# A nanobody against an archaeal ParE toxin

A phenylalanine stands on a short strand of the target, beside a helical surface that mixes leucines with lysines and glutamates. This site belongs to ParE, the toxin of an archaeal type II toxin-antitoxin system, parDE. All structures and outcomes here come from computation, with no experimental measurement.

Target sequence: MAYGLEFSEEAVIQLERIDKTTTKRILKKIESVMSDPQNFFKRLSGRPEYKLRVGAYRIIADIDDSEKKVFIRTVGNRKNIYGKL

Starting nanobody (VHH): QVQLQESGGGLVQAGGSLRLSCAASGNTDDLLLMGWYRQAPGKEREFVAAILSSKYTMYADSVKGRFTISRDNAKNTVYLQMNSLKPEDTAVYYCASINNGYWGQGTQVTVSS

A model of the two together, with the target as the first chain:
């Protein structure tokens, strides 16, 4: 059974600003993993959030297994994610 | 390229409902993430709702529970059902292909008290 998927407002705005080819790859990858997100997202060390890699981009999400929901918090280039950490 | 045409806007009393439609034409092969934005006079454009071709949905907090986005992939049409409308929902509503950066011309929604 596929997980429910929601995006934050911030994540939608970030997707607007990414080139069309990369945005398509990111969205297709996110959709492809919704049947088993725990196999593809990796938990961030020392944090409750999860990370999915798509090329140079990282998708940061909350995963709630009891509710079967994935919530996409941010989408960013690994360069930007590195700077925030 | 892709042309987006909104319809269904109008004048409605507070508490009422409207259904917006967005028909896409042209090269529609890649309409993955479609959505709605709105802009009230003197304010910045704000996100309202979006939907993936797989039917996953996204909503701004201000409309969650009141608005429902849906799509018909065969017709290349996206819908926004707006219930429990408030004067604060008054705006020009724009349809967008978010992953492609295409925008419609906008449709006016006016909610009177």
């Amino acid at each position: 059974m596929a997980y429910g998927l929601e995006f934050s407002e911030e994540a939608v705005i970030q997707l607007e600003r990414i080139d069309k080819t990369t945005t398509k790859r990111i969205l297709k990858k996110i959709e492809s993993v919704m049947s088993d997100p725990q196999n593809f997202f990796k938990r961030l060390s020392g944090r409750p959030e999860y990370k999915l890699r798509v090329g140079a981009y990282r998708i940061i999400a909350d995963i709630d297994d009891s509710e079967k929901k994935v919530f996409i918090r941010t989408v960013g280039n690994r360069k930007n994610i590195y700077g925030k950490l | 390229q892709v042309q987006l045409q909104e319809s269904g806007g109008g004048l409605v009393q507070a508490g009422g409902s409207l259904r917006l439609s967005c028909a896409a034409s042209g090269n529609t092969d890649d309409l993955l993430l479609m959505g709605w934005y709105r802009q009230a006079p003197g304010k910045e454009r704000e996100f309202v709702a979006a939907i993936l071709s797989s039917k996953y949905t996204m909503y701004a907090d201000s409309v969650k529970g009141r608005f429902t986005i849906s799509r018909d992939n065969a017709k290349n049409t996206v819908y926004l059902q707006m219930n429990s409308l408030k004067p604060e929902d008054t705006a020009v509503y724009y349809c967008a292909s978010i992953n492609n950066g295409y925008w419609g011309q906008g449709t006016q929604v006016t909610v009177s008290s």

Numbering runs sequentially along each chain, without an antibody scheme. Each candidate carries one mutation in the nanobody and is compared with the baseline, the best design so far.

## CDR3 and the target's Lys20

Problem: What happens when Asn100 in CDR3 is mutated to Ser?

Solution: Predicted affinity stays about the same, and the baseline stands. Asn100 lies against the target's Lys20 and hydrogen-bonds to it through the backbone. The serine candidate cannot be placed reliably, so its contacts are unknown and the result is tentative.

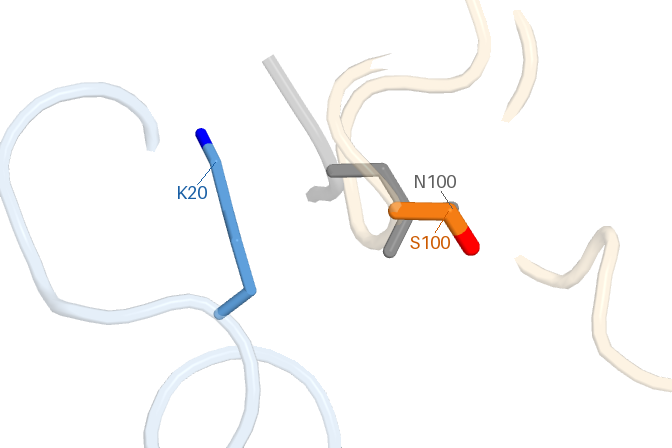
Asn100 to Ser near Lys20, with the old side chain gray, the new one orange and target residues blue. Dashes in these pictures mark polar contacts in a single prediction; the discussion ignores those that don't recur across predictions.

Problem: How does Tyr102 to Trp, also in CDR3, fare?

Solution: There is little change in predicted affinity, and Tyr102 stays. The tyrosine only grazes the target's Lys20, and the larger tryptophan finds no consistent partner. The binder's Arg45 also loses its salt bridge to the target's Glu16, at no evident net cost.

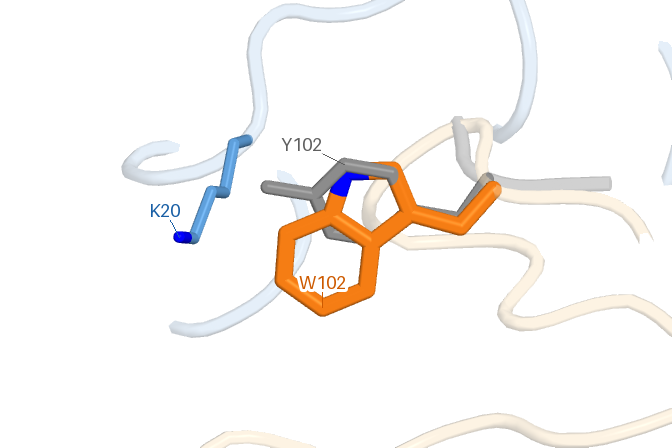
Tyr102 to Trp beside the target's Lys20.

## CDR2 and CDR1 across the strand and helices

Problem: What does Ser53 to Asn do in CDR2?

Solution: Predicted affinity increases, and this candidate becomes the baseline. Ser53 hardly reaches the target's Glu31, whereas the longer asparagine hydrogen-bonds to it, an amide being a natural donor for a carboxylate. The binder's Ser54 gives up its own bond to Glu31, and its Asn99 gains contact with the target's Leu27, so the benefit may not be purely local.

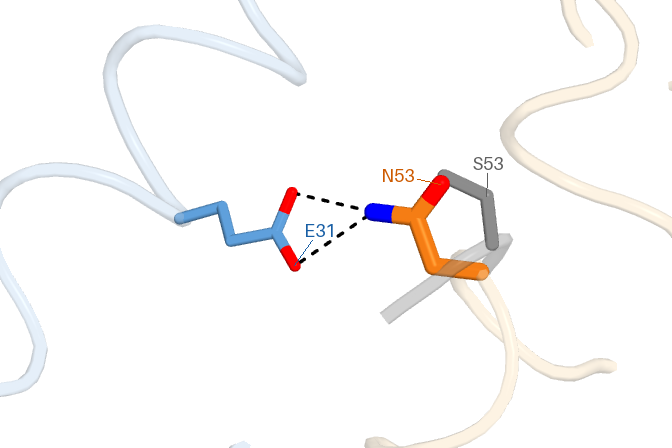
Ser53 to Asn beside the target's Glu31.

Problem: What follows from Met58 to Ser, further along CDR2?

Solution: A large increase in predicted affinity makes this the new baseline. Methionine rests against Glu6 and Phe7 on the target's strand. Serine keeps the Phe7 contact and adds a hydrogen bond to that residue's backbone. A short hydroxyl side chain probably lets the binder approach closely while satisfying a polar group on the strand.

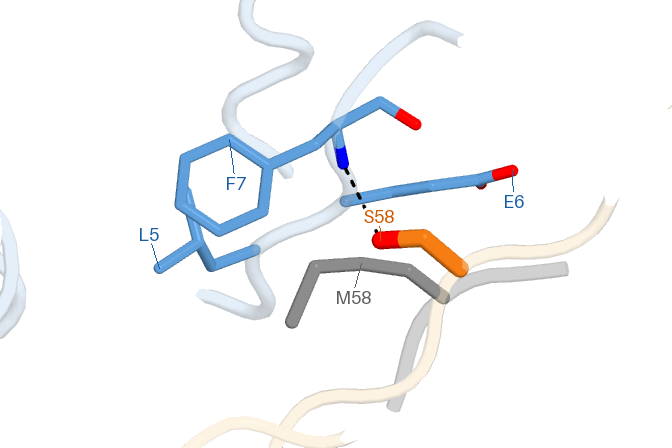
Met58 to Ser with the target's Leu5, Glu6 and Phe7.

Problem: How does the design respond to Leu32 to Gln in CDR1?

Solution: Predicted affinity decreases sharply, so Leu32 stays. Leucine touches Lys24, Leu27 and Lys28 on a target helix, and glutamine loses Lys28. Lysines have long hydrocarbon stems beneath their charges, so this patch is probably more hydrophobic than it looks and a poor match for an amide.

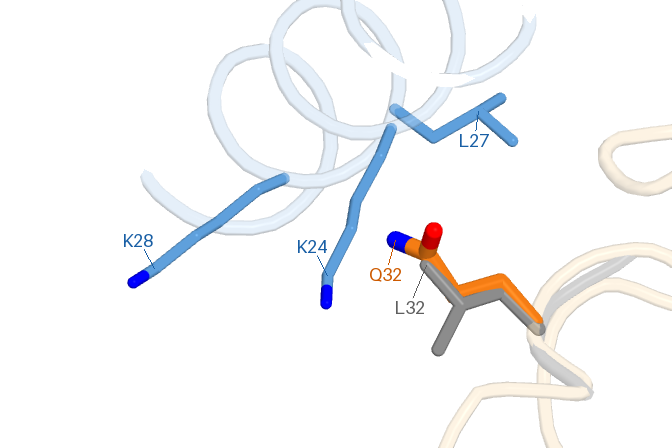
Leu32 to Gln against the target's Lys24, Leu27 and Lys28.

Problem: What is the effect of Ser58 to Arg in CDR2?

Solution: The candidate shows a steep decrease in predicted affinity and is dropped. No dependable binding arrangement emerges, so arginine's contacts cannot be described. Although the target has glutamates nearby, such a long side chain may not fit where serine meets the Phe7 backbone.

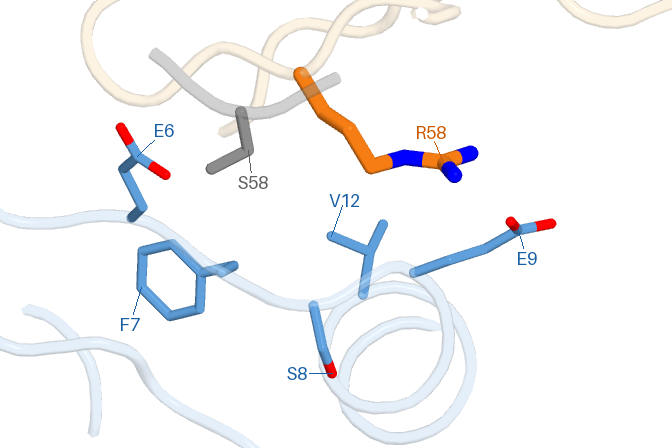
Ser58 to Arg near the target's Glu6, Phe7, Glu9 and Val12.

Problem: What comes of Leu52 to Asn in CDR2?

Solution: Predicted affinity decreases greatly, and leucine is retained. Leu52 touches both Phe7 on the target's strand and Leu27 on its helix. The model cannot settle the asparagine candidate into a trustworthy position, but a polar amide would plausibly be a poor substitute between these hydrophobic residues.

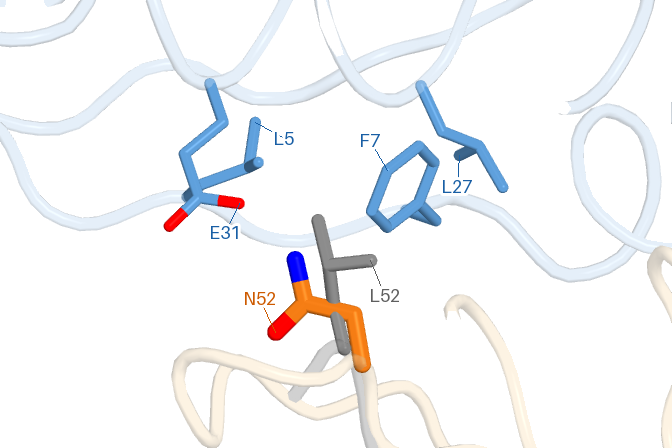
Leu52 to Asn with the target's Leu5, Phe7, Leu27 and Glu31.

Problem: How does Leu32 to Tyr in CDR1 compare with the baseline?

Solution: It is set aside after a large decrease in predicted affinity. Tyrosine keeps contact with the target's Leu27 and Lys28 and hydrogen-bonds to Glu31, but leaves Lys24. The binder's Asn99 also loses Leu27. The new bond apparently cannot replace leucine's compact fit against the helix.

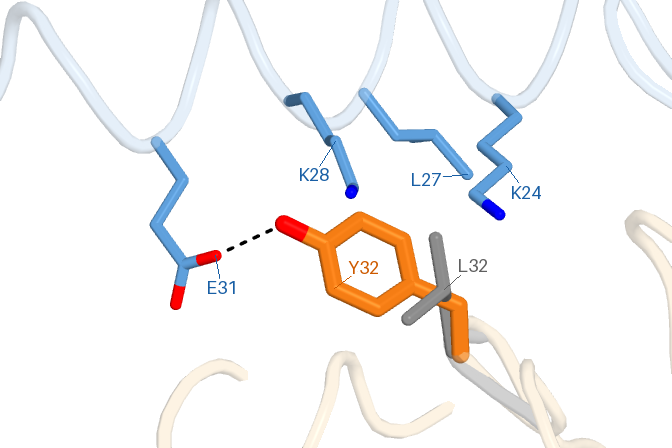
Leu32 to Tyr with the target's Lys24, Leu27, Lys28 and Glu31.

Problem: What does Ser58 to Tyr in CDR2 bring?

Solution: Predicted affinity decreases heavily, and Ser58 remains. The candidate's placement is too uncertain to assign contacts. Tyrosine also has a hydroxyl, but carries it beyond a bulky ring, probably too far out to reproduce serine's bond to the backbone of the target's Phe7.

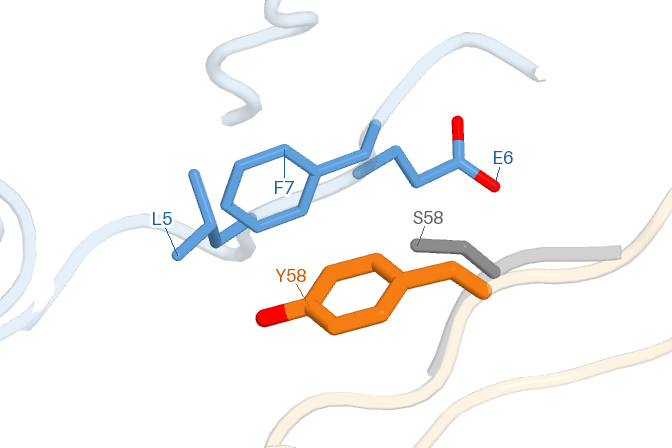
Ser58 to Tyr beside the target's Leu5, Glu6 and Phe7.

Problem: What happens with Asn53 to Gly in CDR2?

Solution: Predicted affinity decreases, so the baseline keeps Asn53. Glycine has no side chain to hydrogen-bond to the target's Glu31 and only brushes it. The missing bond is the likely cause, though added loop flexibility could contribute.

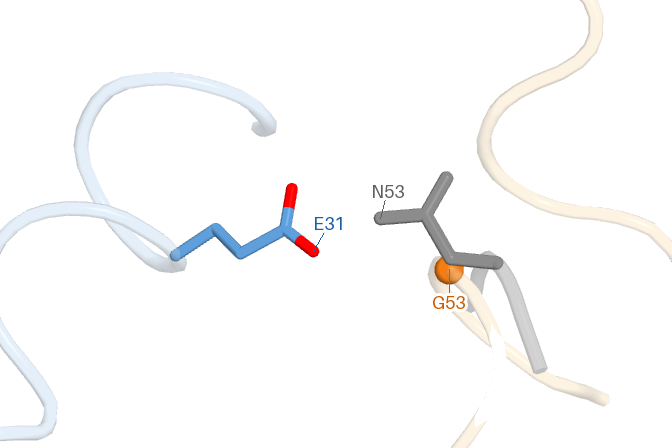
Asn53 to Gly beside the target's Glu31.

## Around the target's Leu5 and Leu27

Problem: What is the outcome of Thr57 to Pro in CDR2?

Solution: Predicted affinity increases, and Pro57 joins the baseline. The contacts do not explain this, since threonine and proline both just skim the target's Leu5 and Glu6. Proline restricts the backbone and may steady the neighboring Tyr56 and Ser58 of the binder.

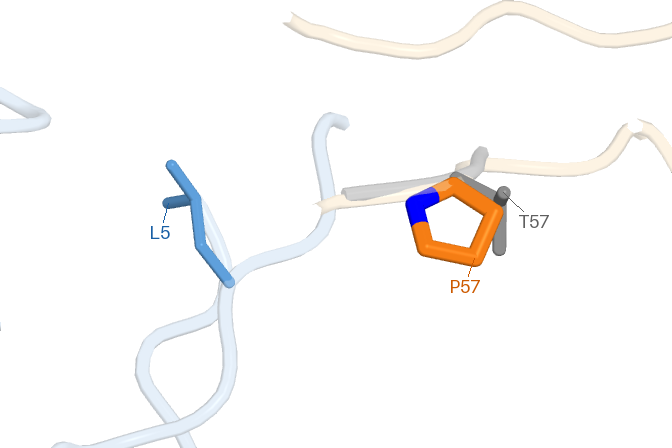
Thr57 to Pro near the target's Leu5.

Problem: What does Leu33 to Ile do in CDR1?

Solution: A decrease in predicted affinity leaves the baseline as it is. Leucine contacts the target's Leu27, but isoleucine meets Leu15 and Glu16 instead, and the binder shifts. Its Leu32 trades Leu27 and Lys28 for Thr23, and its Asp30 stops nestling against Lys24. New contacts, from the binder's Ala50 to Val12 and a salt bridge from its Lys55 to Glu31, apparently fail to compensate. Branching nearer the backbone may be enough to disturb the fit.

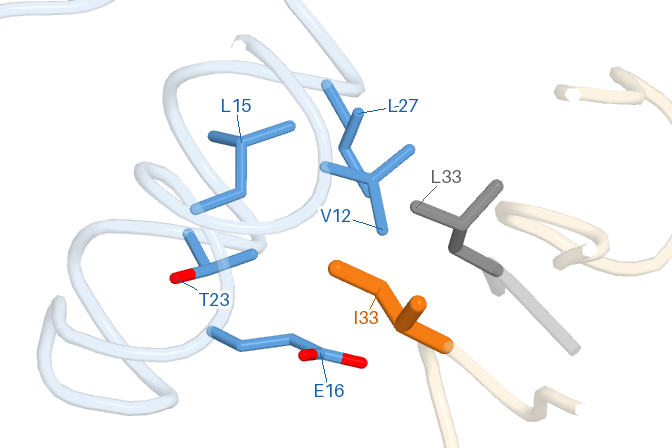
Leu33 to Ile among the target's Val12, Leu15, Glu16, Thr23 and Leu27.

Problem: How does Tyr56 to Ala in CDR2 turn out?

Solution: Predicted affinity decreases substantially, and the tyrosine stays. Tyr56 covers the target's Gly4, Leu5 and Glu31, while alanine reaches only Leu5. The binder's Asp30, Leu33 and Asn99 also lose packing against the helix. Its Pro57 gains a backbone hydrogen bond with Phe7 and its Ile98 touches Glu16, but these seem a poor exchange for the ring's broad surface.

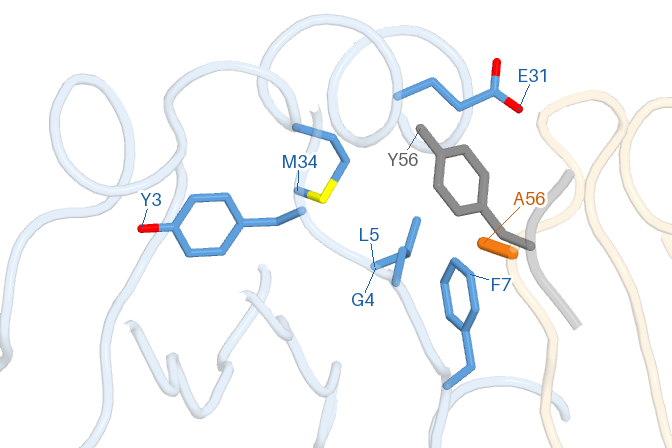
Tyr56 to Ala with the target's Gly4, Leu5, Phe7, Glu31 and Met34.

## Hydrogen bonds and packing in CDR3 and CDR2

Problem: What does Asn100 to Ser in CDR3 do on the present baseline?

Solution: Predicted affinity is essentially unchanged, and Asn100 is kept. This time serine can be placed, and it makes the same backbone hydrogen bond to the target's Lys20. A bond from the main chain would explain why the two side chains are interchangeable.

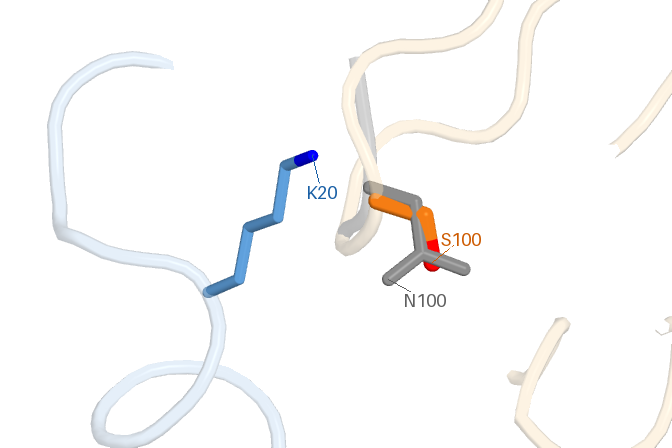
Asn100 to Ser beside the target's Lys20.

Problem: What happens when CDR2 is changed back, Asn53 to Ser?

Solution: Predicted affinity holds about level, and the baseline retains Asn53. Serine now hydrogen-bonds to the target's Glu31, which it did not do in the starting design. The intervening mutations may have brought it within reach. Together with the glycine result, this suggests that the bond matters more than which residue supplies it.

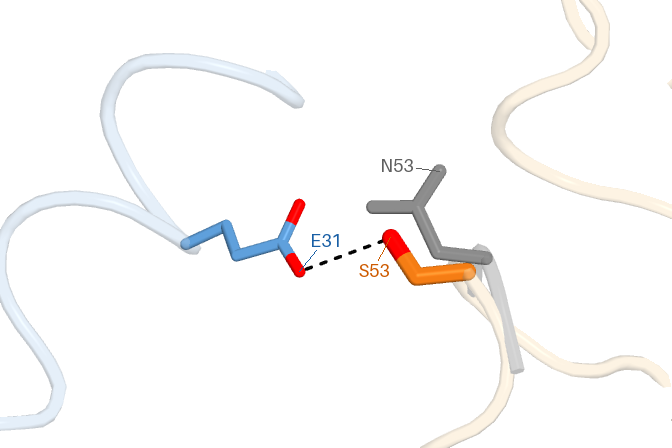
Asn53 to Ser beside the target's Glu31.

Problem: How does Leu52 to Ile in CDR2 fare?

Solution: Predicted affinity decreases, and the mutation is not kept. Isoleucine preserves contact with the target's Phe7 and Leu27 and adds Val12, but the binder moves. Its Leu32, Ala50 and Tyr56 pick up Thr23, Val12 and Phe7, respectively. Meanwhile Leu32 loses Lys28, Leu33 loses Leu27, and the framework's Tyr37 loses its hydrogen bond to Glu16. Shape seems to matter here as well as hydrophobicity.

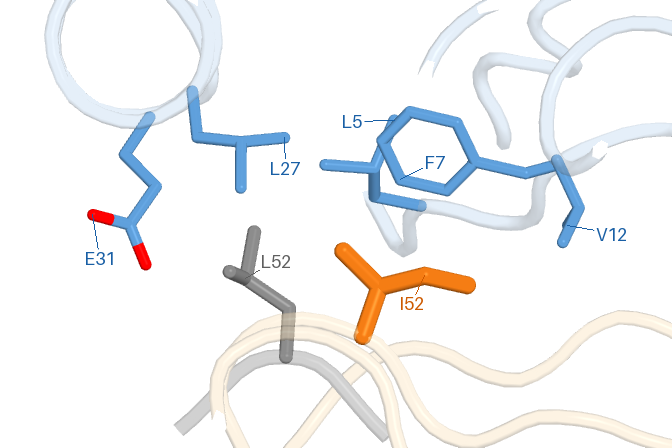
Leu52 to Ile with the target's Leu5, Phe7, Val12, Leu27 and Glu31.

Problem: What results from Tyr56 to Glu in CDR2?

Solution: The decrease in predicted affinity is large, so Tyr56 remains. Glutamate abandons the ring's contacts with the target's Gly4, Leu5 and Glu31. It forms a salt bridge with the target's Lys69 but sits near the like-charged Glu6, and the binder's Ile98 loses Val12. As with alanine, lost packing is the probable cause, perhaps compounded by repulsion.

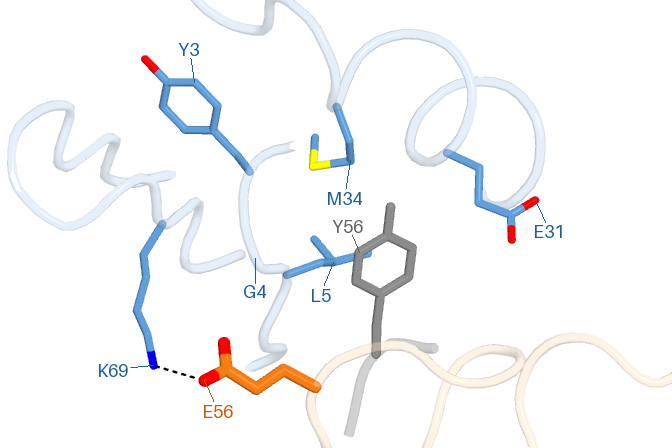
Tyr56 to Glu with the target's Gly4, Leu5, Glu31 and Lys69.

Problem: What is the effect of Ser58 to Ile in CDR2?

Solution: Predicted affinity decreases steeply, and the baseline is unaltered. Isoleucine still touches the target's Phe7 but cannot hydrogen-bond to its backbone through the side chain. The binder's Leu52 loses Phe7 too, suggesting that the extra bulk holds CDR2 away from the strand.

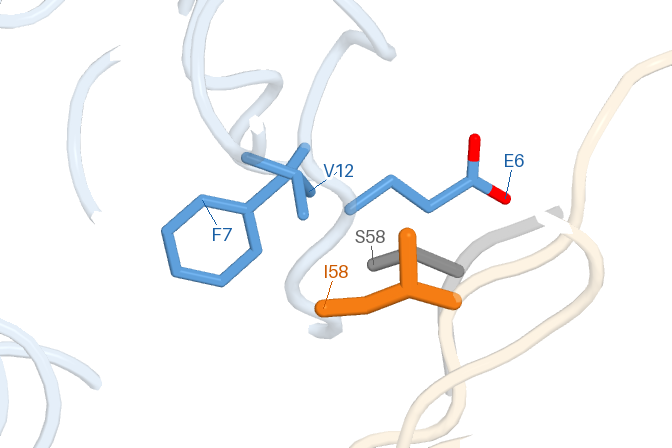
Ser58 to Ile near the target's Glu6, Phe7 and Val12.

Problem: What follows from reverting CDR2 with Ser58 to Met?

Solution: Predicted affinity again decreases by a wide margin, and serine stays. Like isoleucine, methionine touches the target's Phe7 without the backbone hydrogen bond, and the binder's Leu52 loses that residue. Every larger side chain tried here fares much worse, consistent with a tight space that rewards a small hydrogen-bonding group.

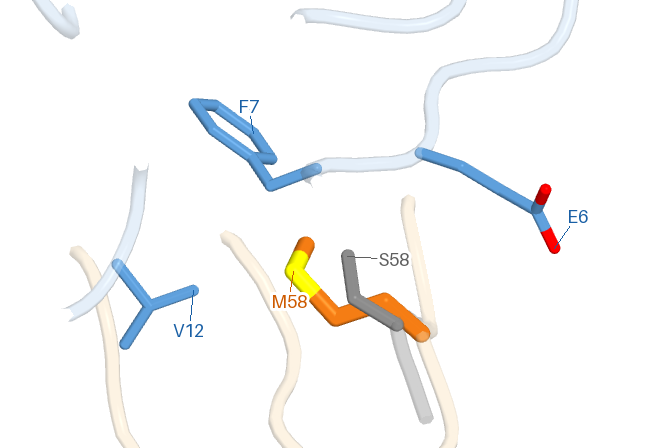
Ser58 to Met near the target's Glu6, Phe7 and Val12.

## The whole interface

The best design carries Ser53 to Asn, Thr57 to Pro and Met58 to Ser, all in CDR2. Its modelled interface is confident, and its predicted affinity is far higher than at the start.

Final nanobody: QVQLQESGGGLVQAGGSLRLSCAASGNTDDLLLMGWYRQAPGKEREFVAAILNSKYPSYADSVKGRFTISRDNAKNTVYLQMNSLKPEDTAVYYCASINNGYWGQGTQVTVSS

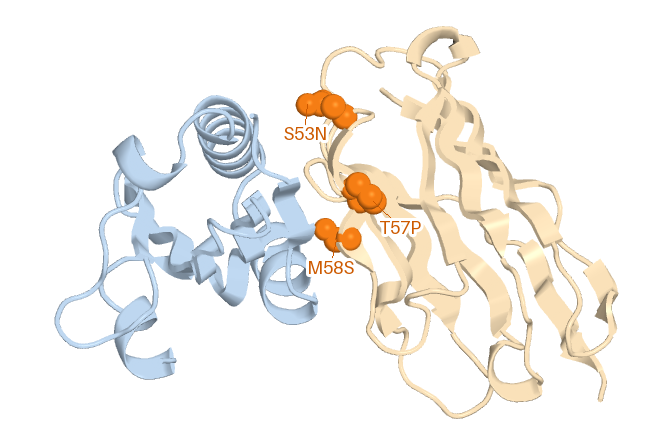
The final complex, with the target pale blue, the binder pale orange and side chains that differ from the start as orange spheres.

Along the target's strand, the predictions favor a small serine at binder position 58 to hydrogen-bond to the Phe7 backbone, proline at 57, and a broad tyrosine at 56 covering Gly4 and Leu5. Around the target's Leu27 they favor leucines at 32, 33 and 52, with Leu52 also reaching Phe7. Position 53 calls for a donor to the target's Glu31, either asparagine or serine in the final setting.

The binder's Asp30 and Lys64 form salt bridges with the target's Lys24 and Glu6, while the framework's Tyr37 and Phe47 engage the stretch from Glu9 to Glu16, though none of these is tested by mutation. Positions 100 and 102 tolerate the swaps tried.

The predictions argue against bulk at 58, a small or acidic residue at 56, glycine at 53, glutamine or tyrosine at 32, asparagine at 52, and even isoleucine at 33 or 52. On this target, they favor keeping the close packing over trading it for a new hydrogen bond or salt bridge.